# Designing a minibinder against a Rhodobacterales DUF7716 protein

The target was a DUF7716 domain-containing protein from Rhodobacterales, and the sequence used may be a single domain of it. The site spanned strands, loops and helices, mixing aromatic and charged side chains. Three strands and a loop of a 92-residue minibinder faced it.

Target sequence: MIDTTLGDIMENLDRFSWKDWVFIQIEEKISSSSRCLVIDTNEAELGSDNFTPLAAERLGMKEFLSIQDLQGVLKYLAHYQTNASTAAKCAAATYYFEYDAFMPSEMLNRAGFAGGSNS

Starting binder: GKKYILKVVARRYSKNTLWVTLVLLEFEDGEYRNLRKERFKVPGELKEEVAEIFKSKGIPEGEKESDSKEDVLKVLKEALEAIEEILARAKQ

Computed backbone of the complex, before any changes:
Amino acid sequence: MIDTTLGDIMENLDRFSWKDWVFIQIEEKISSSSRCLVIDTNEAELGSDNFTPLAAERLGMKEFLSIQDLQGVLKYLAHYQTNASTAAKCAAATYYFEYDAFMPSEMLNRAGFAGGSNS
Amino acid sequence: GKKYILKVVARRYSKNTLWVTLVLLEFEDGEYRNLRKERFKVPGELKEEVAEIFKSKGIPEGEKESDSKEDVLKVLKEALEAIEEILARAKQ
């Protein structure tokens, strides 16, 4: 189990197993500084519903995305930005979480997260 | 005009559990608006029953698109009620 930030996760995805799940603490909005737990859900001690990891339940965290999902997000993002900022990576992950669709390049530019493809 | 998209996404949560999301979106002028999102854990042994519910509602490919908001809202409500019923039975 790893306790870190969304930004750290998005910059270090190859450090995590593809089958692990990210749990996130959402206060106002999701950002690179959002607190996360990365958990092997096959091995974790379970909470009251017998499905949710106890550590996530105790912190009131929500399921975000699996590491596999996040790998796909960054792979898609790489088609449009070869050197995306941490903020852009987190925005792309958040978009996928919200809409179950990859963030289009126009949306990245409008949100001001363009990391290199347009500069 | 506006399009309404009902998506069903199933993700592996653990070896015996799926994380299922139903997302109702409005799409207009290149932008999505989230109208409703429902998420739940499904025991692996119920995967086929849940898939049959979505198939019977016309979303076997994981997505249903329509120009009618009312049509997709009805499908979503009926699907959720059916899923809640089978999950409630499984807790016995």
């Amino acid at each position: 189990m790893i306790d870190t930030t969304l930004g750290d996760i998005m910059e270090n995805l190859d450090r995590f197993s593809w089958k692990d799940w990210v749990f996130i603490q959402i206060e106002e909005k999701i950002s690179s500084s959002s607190r996360c737990l990365v958990i092997d859900t096959n091995e974790a001690e379970l909470g009251s519903d017998n499905f949710t990891p106890l550590a996530a339940e105790r912190l009131g965290m929500k399921e975000f995305l699996s590491i596999q999902d996040l790998q796909g997000v960054l792979k898609y993002l790489a088609h449009y930005q070869t050197n995306a900022s941490t903020a852009a990576k987190c925005a792309a992950a958040t978009y996928y979480f919200e809409y179950d669709a990859f963030m289009p390049s126009e949306m990245l530019n409008r949100a001001g997260f363009a990391g290199g493809s347009n500069s | 005009g506006k399009k309404y998209i009902l998506k069903v996404v199933a993700r592996r949560y653990s070896k015996n559990t799926l994380w299922v999301t139903l997302v109702l979106l409005e799409f207009e002028d290149g932008e999505y608006r989230n109208l409703r999102k429902e998420r739940f854990k499904v025991p692996g042994e119920l995967k086929e029953e849940v898939a049959e519910i979505f198939k019977s509602k016309g979303i076997p490919e994981g997505e249903k698109e329509s120009d009618s908001k009312e049509d997709v809202l009805k499908v979503l409500k009926e699907a959720l009620e059916a899923i809640e019923e089978i999950l409630a039975r499984a807790k016995q």

All structures and binding changes here were computed, with nothing measured. Each trial applied its swaps to the current lead, initially the starting binder.

## The surface around target W21 and F51

Trial 1 combined K15E, W19L and N34A. The predicted strength of binding grew. On the binder's second strand, the smaller L19 still packed against target W21 and E63, so those contacts did not need a tryptophan. Loop residue E15 kept the backbone hydrogen bond to target N42, while A34, on the third strand, traded a bond to the target's E98 backbone for packing on Y99. No single swap could be credited, and all were carried forward.

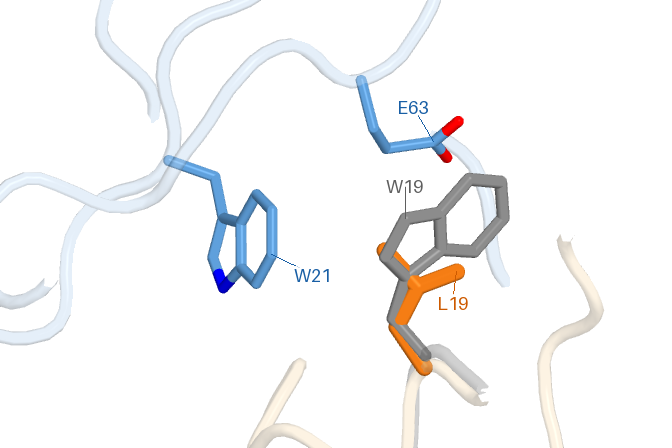
W19L beside target W21 and E63, with the old side chain gray, the new one orange and target residues blue. Dashes in these pictures mark polar contacts in a single prediction; the text counts only contacts that most of the models share.

Trial 2 made V23L and K41P. The variant's modelled grip on the target tightened. The longer L23 reached target Y99 from the second strand. P41, on the third, stayed against target F51 but gave up lysine's salt bridges to target D49 and E63 and its hydrogen bond to T52. Binder Y13 also gained packing and a hydrogen bond with target F51. Better nonpolar contact may have outweighed exposed salt bridges, which often contribute little in water. This variant became the current lead.

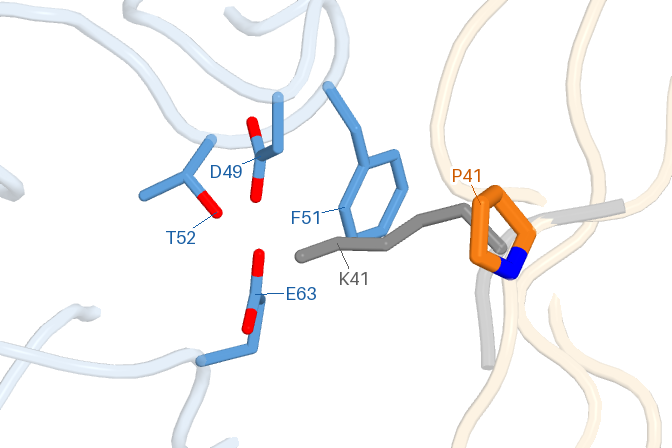
K41P with target D49, F51, T52 and E63.

Trial 3 paired Y13F and S14N on the first strand. Predicted binding was about level with the current lead, which stayed. F13 kept the packing on target W21, F23, T41, F51 and E63, losing only the hydrogen bond to the F51 backbone. N14 added a bond to the target's T41 backbone. The ring at position 13 seemed to matter more than its hydroxyl, though the new bond could have masked a loss.

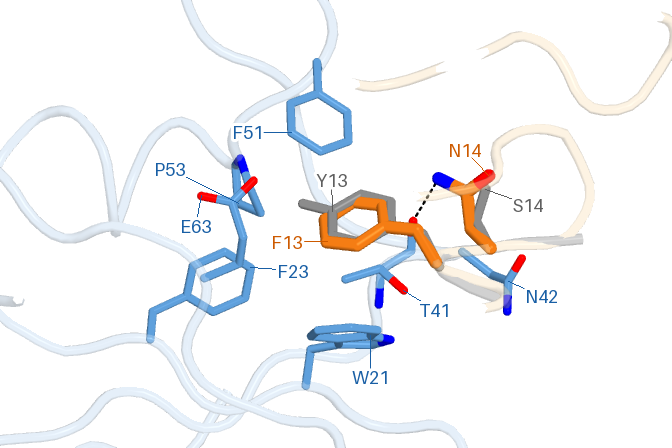
Y13F and S14N among target W21, F23, T41, N42, F51 and E63.

Trial 4 made R11Y, S14L and A34I. Predicted binding strength shrank sharply, and the variant could not be placed reliably on the target. Binder R11 had packed on target W21, formed salt bridges with D69 and D100, and hydrogen-bonded to Y96. Tyrosine lacked the charge for those bridges, but added bulk at positions 14 and 34 could also have contributed.

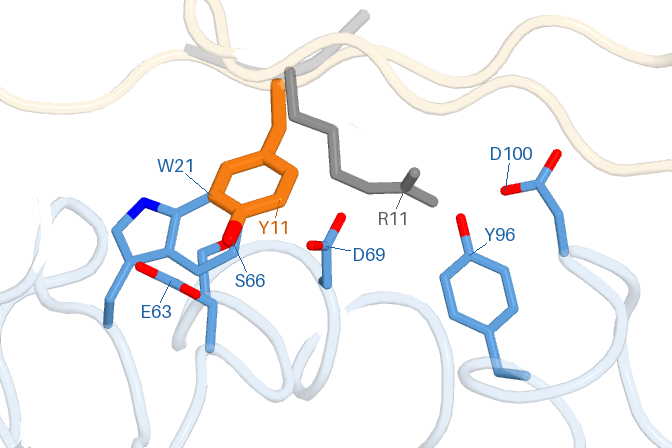
R11Y laid onto the earlier design's pose, near target W21, D69, Y96 and D100.

## The patch around target Y99

Trial 5 made Y32V and F40V on the third strand. The modelled grip neither tightened nor loosened appreciably, so the current lead stood. Valine at 32 still packed on target Y99, suggesting that a modest nonpolar group sufficed. Position 40 had no lasting target contact in either form. Binder E31 lost its salt bridge to target R110 with no evident net cost.

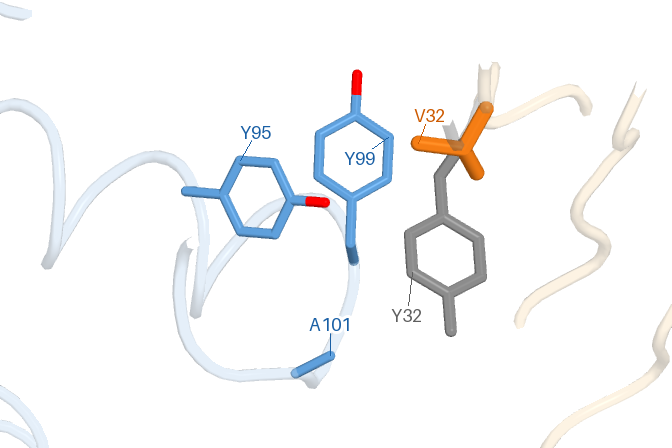
Y32V beside target Y95, Y99 and A101.

Trial 6 combined L23E, E31R and Y32G. Predicted binding heavily favored the current lead, and the variant had no dependable pose. Binder L23 and Y32 had both rested on target Y99; one became charged and the other lost its side chain. R31 also put a positive charge where glutamate had paired with target R110. Any of these could have disrupted the patch.

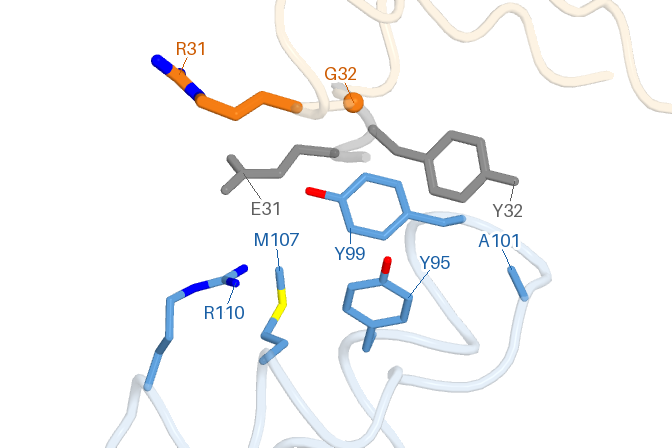
Y32G and E31R laid onto the earlier design's pose, near target Y95, Y99 and R110.

## The first strand and its neighbors

Trial 7 made Y13L and L19Y. The computed strength of binding fell. L13 still touched target W21 and T41 but lost F23, F51, E63 and the backbone bond to W21. Binder Y19 gained a hydrogen bond to target E63 while losing its packing on W21 and F51. The new polar contact apparently could not replace the coverage of the target's rings.

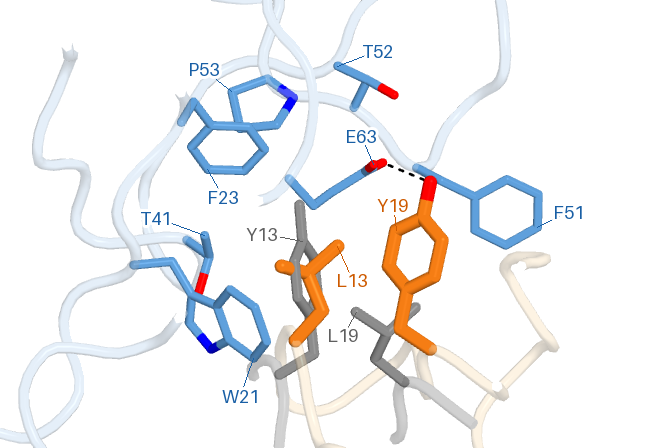
Y13L and L19Y with target W21, F23, T41, F51 and E63.

Trial 8 made K37M and P41Q on the third strand. The predicted grip loosened greatly, leaving no trustworthy pose. Binder K37 had packed on target F97 and hydrogen-bonded to its backbone, a bond that methionine's side chain could not donate. Glutamine replaced the proline resting on target F51. Since lysine had also been accommodated at 41, the loss of K37 was a plausible but unproven cause.

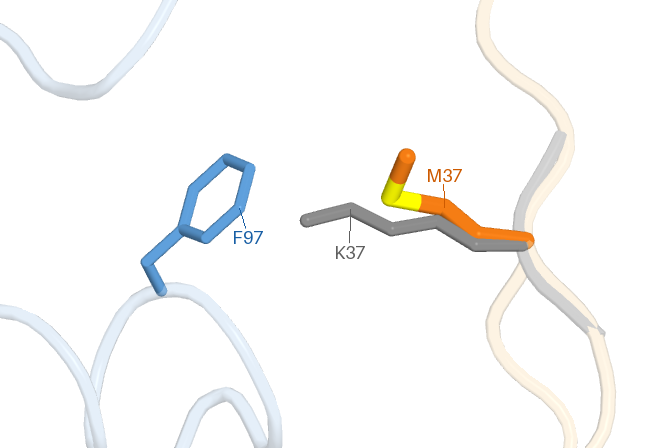
K37M laid onto the earlier design's pose, beside target F97.

Trial 9 combined R11I, R33F and R39W. In predicted binding, the current lead held a wide advantage. I11 kept the packing on target W21 but lost the salt bridges to D69 and D100 and the bond to Y96. W39 packed on target E63 instead of bonding to its backbone, and F33 made no consistent contact. Removing these arginines probably suited the acidic surface poorly.

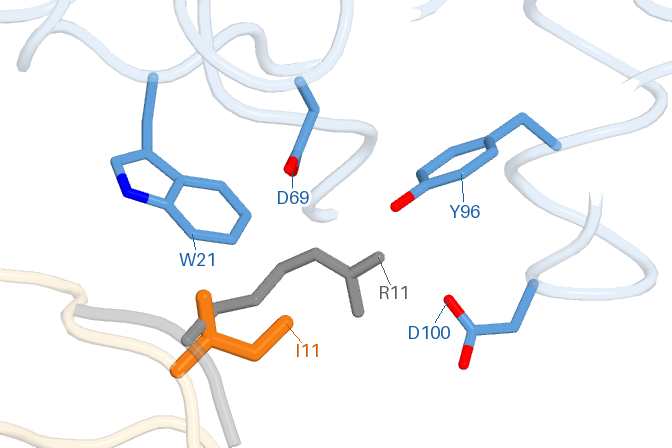
R11I with target W21, D69, Y96 and D100.

Trial 10 made R12W, Y13R and P41D. Modelled binding strength dropped steeply, with no reliable pose. Binder residues 12 and 13 had both bonded to target W21 through their backbones, and Y13 had sat among the target's aromatic rings. Charged groups at 13 and 41, both beside target F51, likely fitted that surface badly.

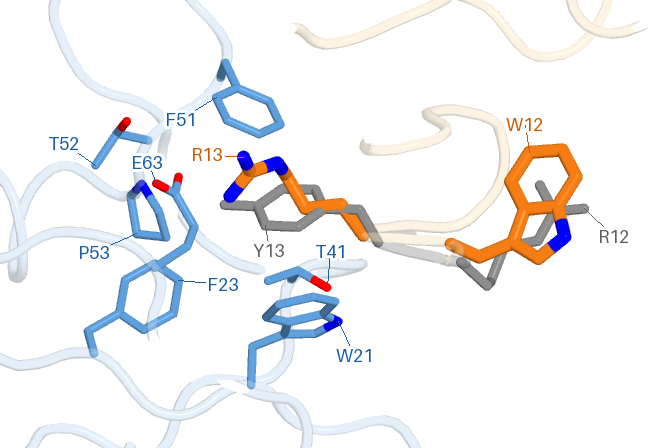
Y13R and R12W laid onto the earlier design's pose, near target W21, F23, T41 and F51.

Trial 11 combined K7R, R11Y and L19F. The predicted grip loosened. R7 kept the bond to the target's Y99 backbone but only packed on D100, and F19 retained leucine's partners. Y11 packed on target W21, D69, Y96 and D100 and hydrogen-bonded to D100, yet the salt bridges were gone. Tyrosine could therefore be accommodated, suggesting that the other swaps contributed to the larger loss in trial 4, but it seemed a poor substitute for the charge.

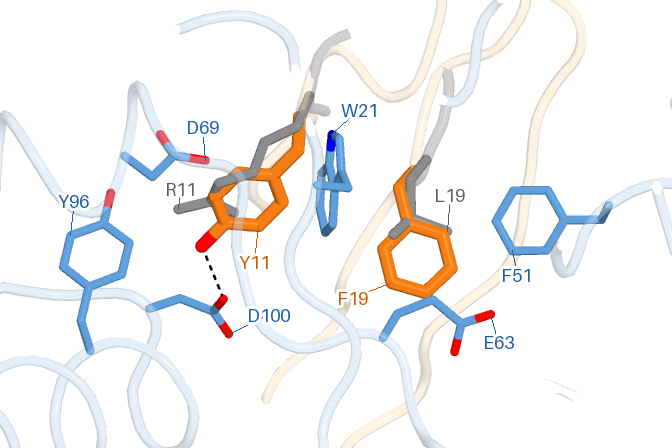
R11Y and L19F with target W21, F51, E63, D69, Y96 and D100.

Trial 12 paired Y13R with L25Y. The predicted advantage went to the current lead by a large margin, and the variant's placement was uncertain. Arginine again displaced the ring at 13, while the larger Y25 may have crowded target Y99, where leucine had packed. The repeat cast suspicion on Y13R without isolating it.

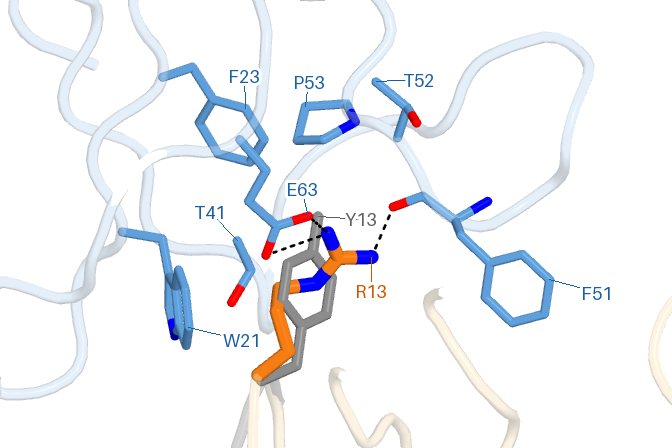
Y13R with target W21, F23, T41, F51 and E63.

## Contacts along the outer strands

Trial 13 made A34Y and R39L. Computed binding strength shrank markedly. Y34, like alanine, only grazed target E98 and Y99, while L39 lost the hydrogen bond to the target's E63 backbone. Elsewhere, binder R11 lost its bond to target Y96, L19 its packing on E63, and K37 its packing on F97. The interface may have shifted, though these changes did not fully explain so large a drop.

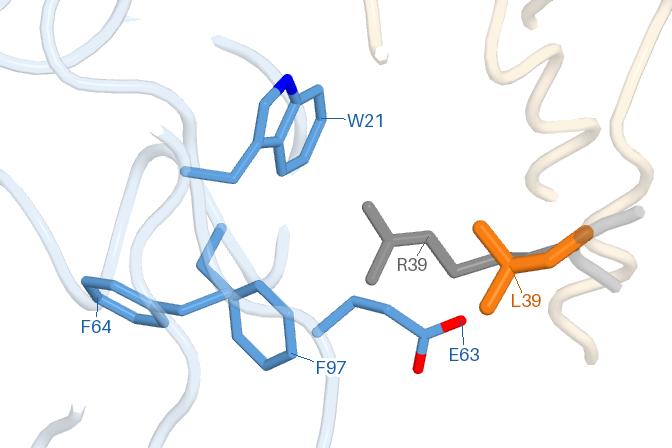
R39L near target W21, E63, F64 and F97.

Trial 14 made R12L and Y13N. The modelled grip loosened drastically, and no credible pose emerged. Binder R12 had contacted target W21 through its backbone, which leucine could in principle still do. The small, polar asparagine could not cover the surface Y13 had covered, making it the likelier cause.

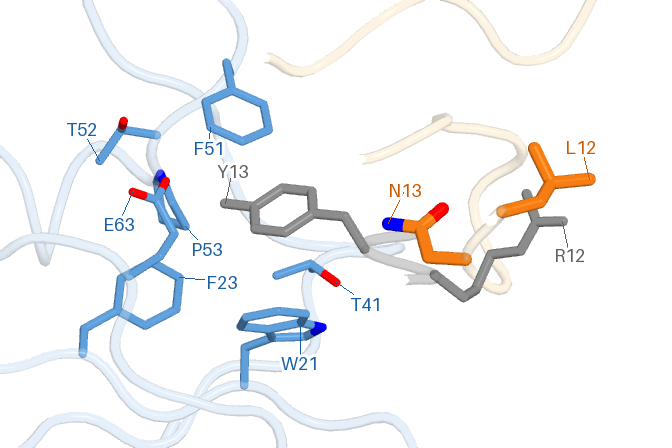
Y13N and R12L laid onto the earlier design's pose, near target W21, F23, T41 and F51.

Trial 15 paired E31A with A34Q. Predicted binding was roughly a tie, and the current lead remained. A31 gave up the salt bridge to target R110, while Q34 hydrogen-bonded to the backbone and side chain of target E98. The effects may have cancelled, although trial 5 had also suggested that this bridge was dispensable.

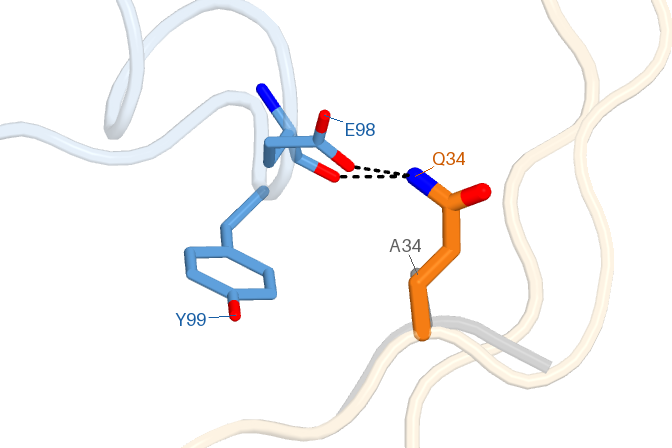
A34Q beside target E98 and Y99.

Trial 16 combined V9L, E15D and L23E. Predicted binding strength fell far, without a dependable pose. Binder V9 had packed on target D100, and E15 had bonded to target N42 through its backbone. Those swaps were chemically mild. L23E, as in trial 6, put an acid beside target Y99 and near the acidic E98 and D100, making it the leading suspect.

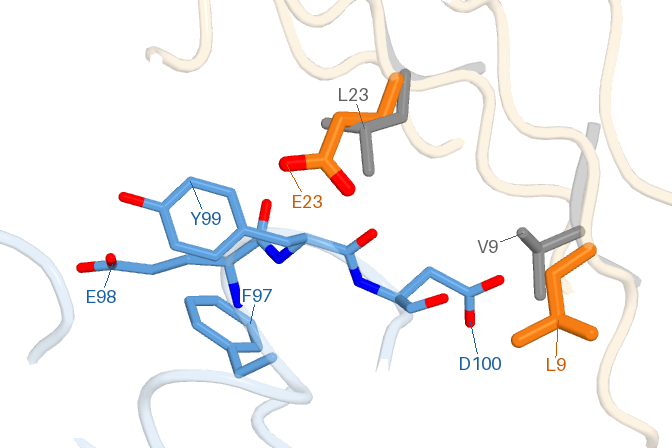
V9L and L23E laid onto the earlier design's pose, near target F97, E98, Y99 and D100.

## The complete interface

The best design came from trial 2 and carried K15E, W19L, V23L, N34A and K41P. Its interface was confidently modelled, and it was predicted to bind better than the start.

Final binder: GKKYILKVVARRYSENTLLVTLLLLEFEDGEYRALRKERFPVPGELKEEVAEIFKSKGIPEGEKESDSKEDVLKVLKEALEAIEEILARAKQ

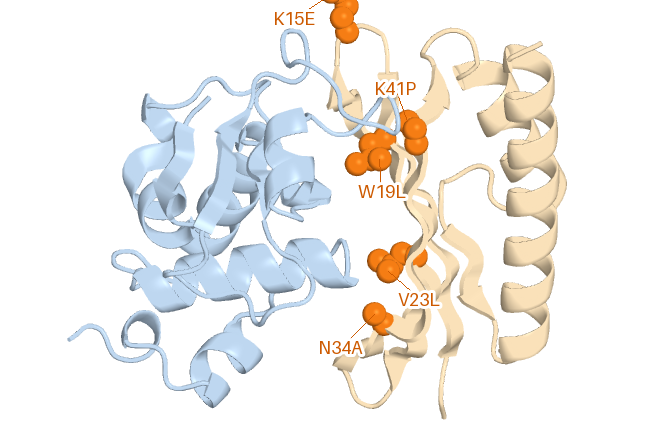
The whole final complex, with the target pale blue, the binder pale orange and side chains that differ from the start as orange spheres.

Because swaps always came in groups, preferences at single positions remained inferences. The predictions favored an interface built on the binder's first strand, with backbone bonds to target W21 and T41. They favored tyrosine or phenylalanine at 13, against target W21, F23 and F51, and arginine at 11, facing target D69 and D100. Around these, they favored leucine at 19, proline at 41, and nonpolar side chains at 23, 25 and 32 against target Y99. Binder K37 and R39, which bonded to the target's backbone, appeared worth keeping, while positions 31 and 40 tolerated smaller side chains.

The predictions argued against a nonaromatic residue at 13, an acid at 23, and uncharged replacements at 11, 37 or 39.